Design review of a minibinder against a bacterial DUF2442 protein

The starting design was a 77-residue minibinder that laid three strands and a proline-rich loop against its target, a bacterial DUF2442 domain-containing protein.

Target sequence: MFHKVKTVRPLAEYTLLVDFMTGERKHYYILPLLSRFDTFRTLTQIKGLFEQVKVGAGGYGVSRNDEVDLSCSELYENGVSI

Starting binder sequence: MRLTPEELHVGRRKDGLYDLALIFRDDDGKQHDLELTLTRRSAARFVRAVRRELPGAIIRIPPPASELANAEYEPLN

The predicted pose of the binder on its target:
Amino acid sequence: MFHKVKTVRPLAEYTLLVDFMTGERKHYYILPLLSRFDTFRTLTQIKGLFEQVKVGAGGYGVSRNDEVDLSCSELYENGVSI
Amino acid sequence: MRLTPEELHVGRRKDGLYDLALIFRDDDGKQHDLELTLTRRSAARFVRAVRRELPGAIIRIPPPASELANAEYEPLN
């Protein structure tokens, strides 16, 4: 089951506000990822990159470029419901 | 109707299965999606087949799904 993303908004402290097509809303925290996956370090190293996040085609994830992606499954399963 | 494959999205689930979406575009620009839930082995085989047979399609396998043997980064030689 795909939990497709409807919208994504960057918040303070590298937190994403994710609205899913079902109406569910979650906070997703980027900082814990930095210790597990080096590919996310650029989000904190490049000014403005985090704020440029967008919903990918079909809502299957969010991304800024081809190298910095989060799947909708990741956002849903590891996000914190609000 | 002709469908042009554009993107493959792969996400790993907590239960160890993989959600895959292959996105197609028709001649009018309308999006059509093929959605699959596969085991790790089947997902790896599917990704490899898409990479081989649909070289123009963008493949998005963000962590942790990138564990599928790092198929995107394996050298051909």

All structures were modelled, and the effects on binding are estimates that no experiment has tested.

The binder's strands gathered around target Y60, which touched binder H9, A21, I23, D33 and E35. Target F2 lay against binder D19, A21 and E35. Binder K14 hydrogen-bonded to target E77, while the binder loop from P62 to P64 covered target F37, F40 and D69 to S71. This design was the first template, the running best on which each variant was built.

The first substitution, V10→Y, replaced a valine in the binder's first strand that only grazed target S71. The variant was predicted to bind worse and was set aside. It could not be placed reliably on the target, so no contacts explained the loss.

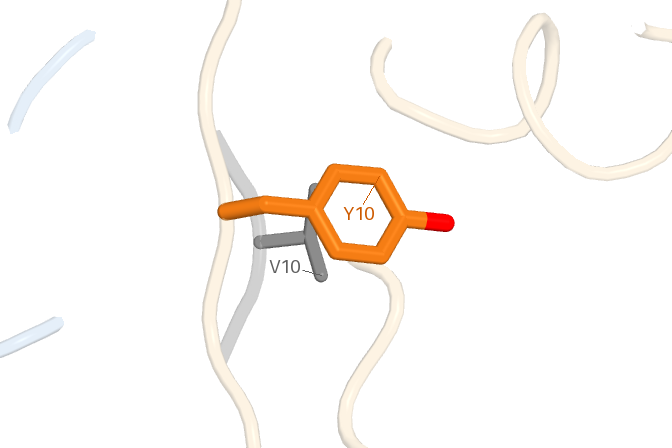
V10→Y is shown with the old side chain gray and the new one orange; target residues, blue in the close-ups, are too distant to be drawn here. Dashes in these pictures mark polar contacts in a single prediction; the discussion ignores those that don't recur across predictions.

In R13→H/D19→N, the binder's arginine had lightly touched target M1 and E77, and its aspartate had rested on target F2. Predicted binding was about the same, and the template was kept. Binder H13 hydrogen-bonded to target E77, and N19 kept the F2 contact while bonding to target S73. Binder K14 lost its hydrogen bonds to E77, which may have cancelled those gains.

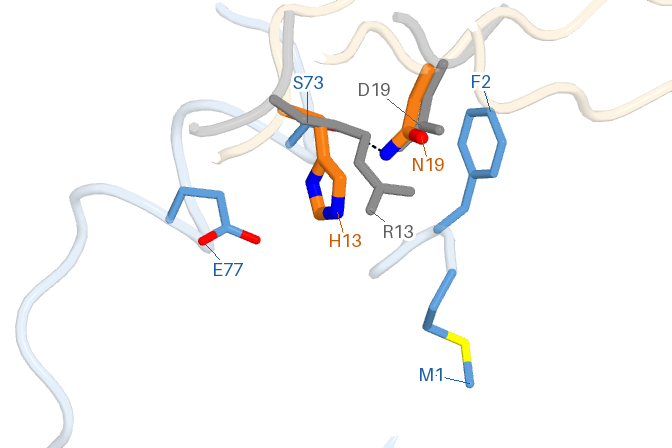
R13→H/D19→N is shown with target M1, F2, S73 and E77.

L20→V/A21→F altered the second strand, where binder L20 brushed target F2 and A21 sat against F2 and Y60. The pair was expected to hurt and was dropped. No dependable pose emerged. A phenyl ring may not have fitted beside the two target aromatics, although neither substitution was tested alone.

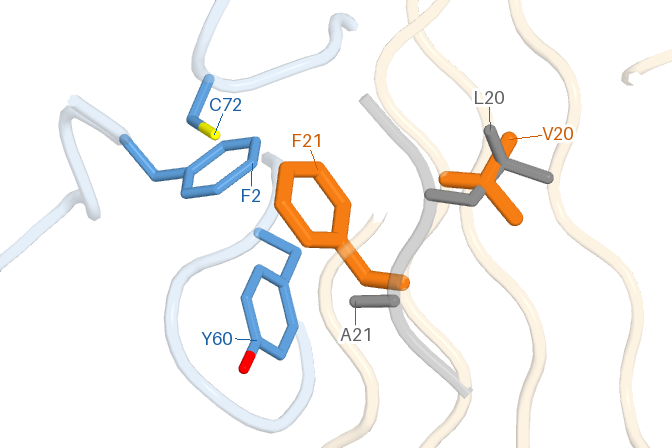
L20→V/A21→F appears beside target F2, Y60 and C72.

V10→L/D33→N changed the valine near target S71 and a third-strand aspartate that touched and hydrogen-bonded to target Y60. This variant was expected to be a weaker binder and was not kept. Its placement was uncertain, leaving open whether the bulkier leucine or the lost charge was responsible.

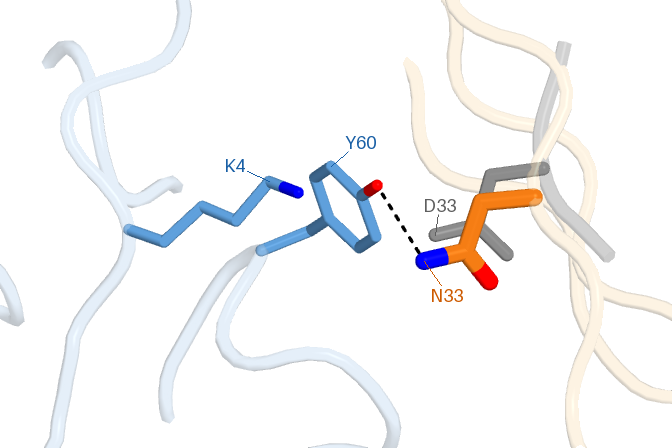
D33→N is shown with target K4 and Y60.

E35→D shortened a third-strand glutamate that contacted target F2, hydrogen-bonded to Y60 and formed a salt bridge with K4. The substitution was predicted to impair binding, so glutamate stayed. The model gave no trustworthy pose, but since the charge was preserved, reach probably mattered.

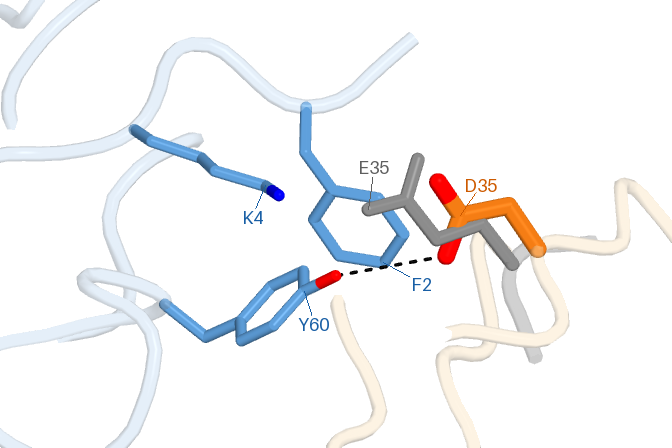
E35→D is drawn with target F2, K4 and Y60.

D19→Y/I23→D replaced the binder aspartate on target F2 and the isoleucine lying against target A57 and Y60. The variant was predicted to bind far worse and was discarded. With no reliable complex, the cause was unresolved: burying a carboxylate in place of a hydrophobic side chain is usually costly, and the tyrosine could also have crowded F2.

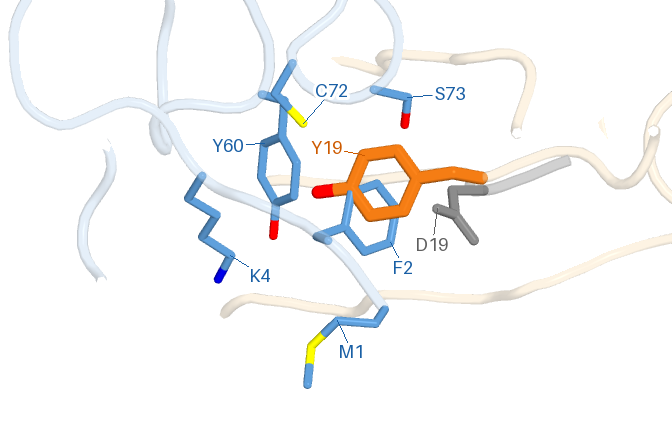
D19→Y is laid onto the earlier design's pose, near target M1, F2, K4, Y60, C72 and S73.

E7→L exchanged a first-strand glutamate that skimmed target A57. The modelled interface improved, and this variant became the template. The leucine itself made no persistent target contact, while binder H9 gained contact with target S71 and binder A21 lost it with target F2. The benefit seemed indirect, perhaps from a small adjustment in how the strands sat.

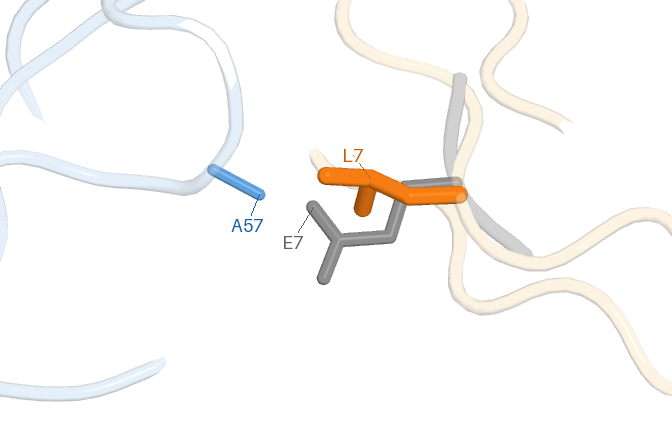
E7→L is shown with target A57.

E35→I/P64→W replaced the binder glutamate that engaged target F2, K4 and Y60, along with a loop proline now only marginally touching target F37 and E74. The combination was expected to hurt badly and was dropped. It had no credible pose. Isoleucine could supply neither the salt bridge nor the hydrogen bond, but its effect could not be separated from the tryptophan's.

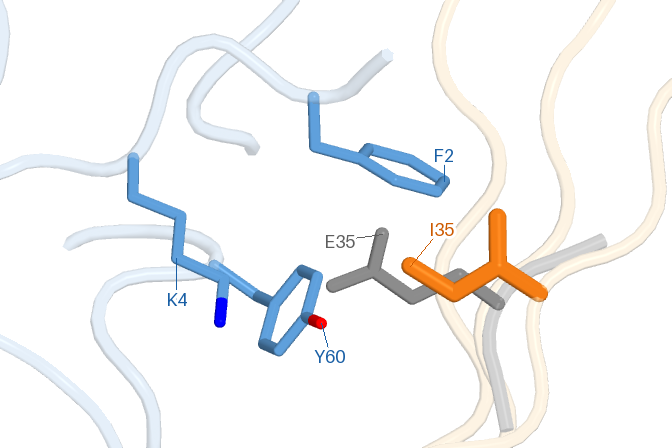
E35→I appears with target F2, K4 and Y60.

R60→G removed a side chain in the binder's fourth strand that formed a salt bridge with target D66. A far weaker binder was expected, and arginine was retained. The variant could not be positioned with confidence. Losing the charge pair was a likely cause, and flexible glycine may also have destabilized the strand.

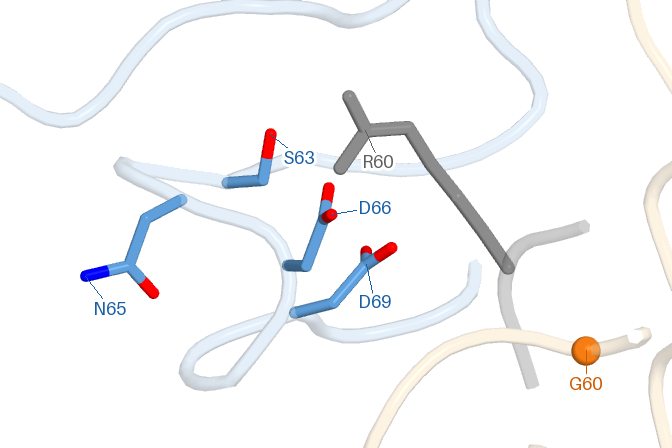
R60→G is laid onto the earlier design's pose, with target S63, N65, D66 and D69.

In D19→S/P62→T, the binder's aspartate had touched target F2 and hydrogen-bonded to S73, and its proline had leaned on target D69. The pair was predicted to impair binding severely, leaving the template unchanged. No reliable arrangement was found. A looser loop or reduced contact with F2 could each have contributed.

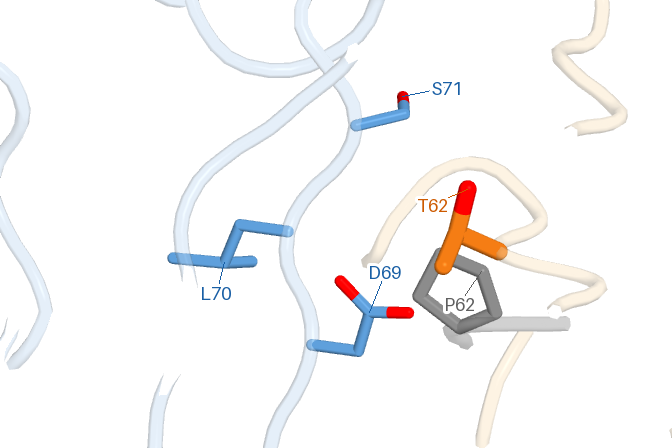
P62→T is shown beside target D69, L70 and S71.

K14→R changed a binder loop lysine that lay against target E77 and hydrogen-bonded to both E77 and N78. The modelled interface deteriorated, so lysine stayed. The arginine instead formed a salt bridge with target E74 and touched L33 and N78, and the whole binder shifted. Binder L7 and R12 gained contacts, but H9 lost target S71 and D19 lost target F2 and S73. The new salt bridge apparently did not repay the disruption.

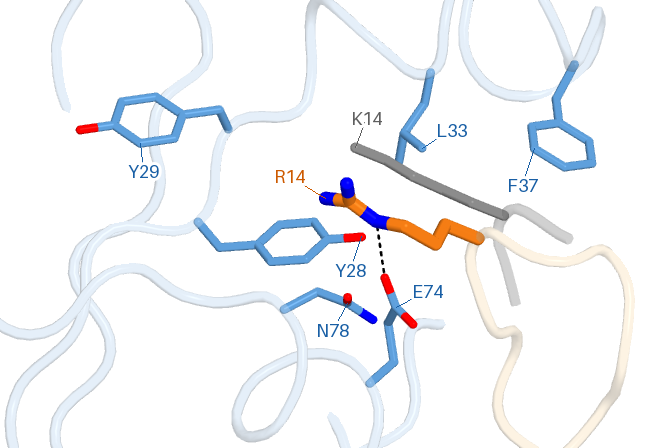
K14→R is shown with the old binder laid onto the new pose, near target Y28, Y29, L33, F37, E74 and N78.

P64→M replaced the loop proline that grazed target F37 and E74. This variant was predicted to bind better and became the template, carrying L7 with it. The methionine nestled among target L33, F37, F40, L70 and E74. Its long, flexible side chain probably filled a largely hydrophobic pocket that proline could not reach into.

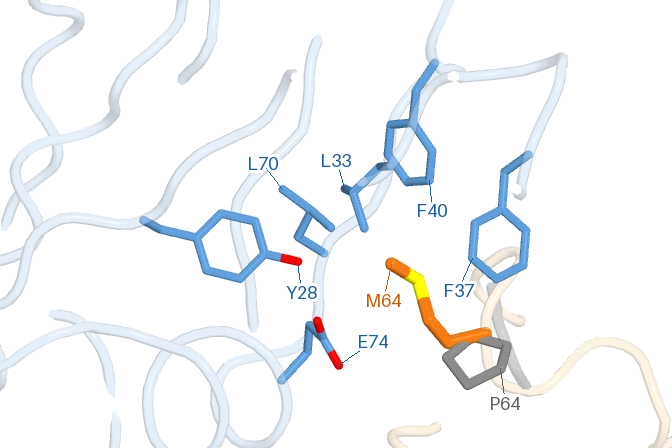
P64→M is drawn with target Y28, L33, F37, F40, L70 and E74.

E35→D was then made on this template, where the binder glutamate still engaged target F2, K4 and Y60. It was again expected to hurt and was rejected. The aspartate kept both aromatic contacts and the Y60 hydrogen bond but lost the K4 salt bridge. Binder D33 paired with K4 instead, and binder R60 lost its bridge to target D66. This suggested that glutamate's extra methylene let both original charge pairs form together.

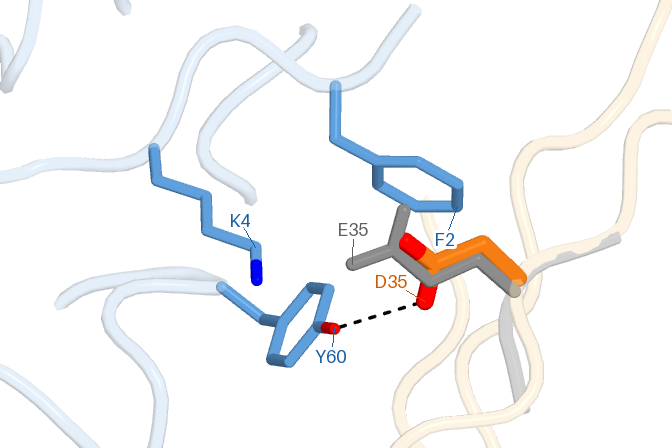
E35→D is shown on this template with target F2, K4 and Y60.

Q31→H altered a third-strand glutamine at the fringe of target A57, G58 and Y60. Predicted binding was essentially unchanged, and the template stood. The histidine made no lasting target contact, so little seemed to be gained or lost.

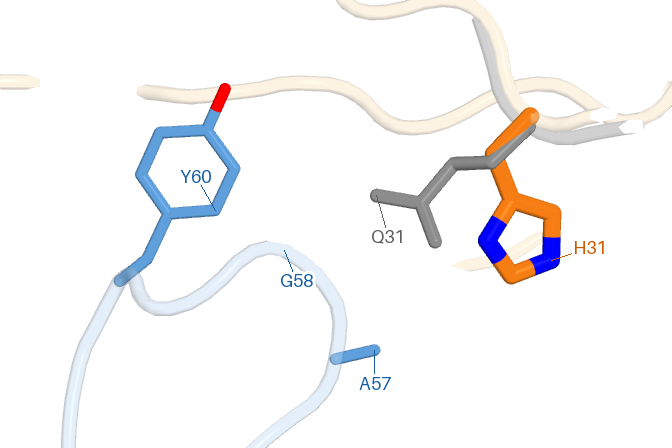
Q31→H appears with target A57, G58 and Y60.

E6→R/Q31→R changed that same glutamine and a first-strand glutamate with no consistent target contact. The pair was predicted to improve binding and was adopted. Binder R31 rested on target G58, while R6 found no stable partner. The added contact may have helped, as may the more positive charge near a site rich in acidic residues, but neither substitution was isolated.

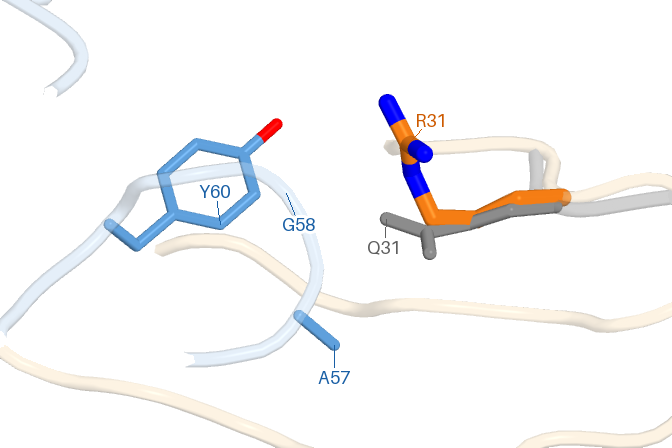
Q31→R is shown with target A57, G58 and Y60.

R12→A/A21→W replaced a binder arginine close to the similarly charged target R36 and the alanine against target Y60. The variant was predicted to bind far worse and was not retained. Its pose was unresolved. As with phenylalanine at position 21, crowding was plausible, and it could have masked any relief of charge repulsion.

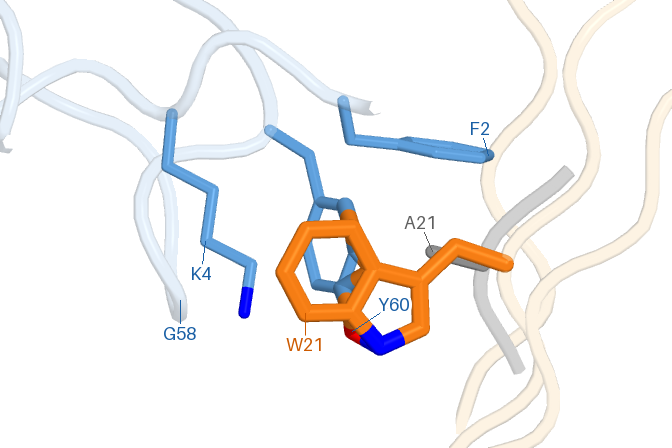
A21→W is drawn with target F2, K4, G58 and Y60.

The best design overall carried E6→R/E7→L/Q31→R/P64→M. It was expected to be a far stronger binder than the starting design, and its interface was modelled with confidence.

Final binder sequence: MRLTPRLLHVGRRKDGLYDLALIFRDDDGKRHDLELTLTRRSAARFVRAVRRELPGAIIRIPPMASELANAEYEPLN

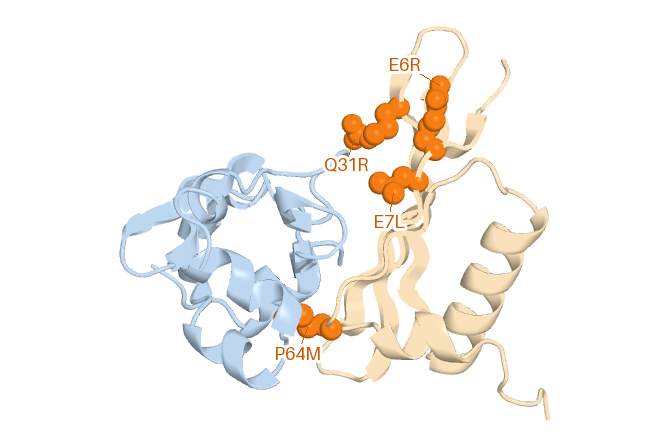
The whole final complex is shown with the target pale blue, the binder pale orange and the side chains that differ from the start as orange spheres.

The predictions favored a binder that fitted closely around target Y60 and F2, with a small residue at binder position 21, a hydrophobic one at 23, aspartate at 33, and aspartate or asparagine at 19, though these preferences came from paired substitutions. Single substitutions gave firmer support for glutamate at 35 to reach target K4, arginine at 60 beside target D66 and D69, and lysine at 14 against target E77 and N78. They also favored methionine at 64 in the hydrophobic pocket around target F37 and F40. At the margins, leucine at 7 and the arginine pair at 6 and 31 were expected to help, for less clear reasons. The models argued against shortening binder E35, stripping R60, exchanging K14 for arginine and, more tentatively, adding bulk at 10 or 21 or a charge at 23.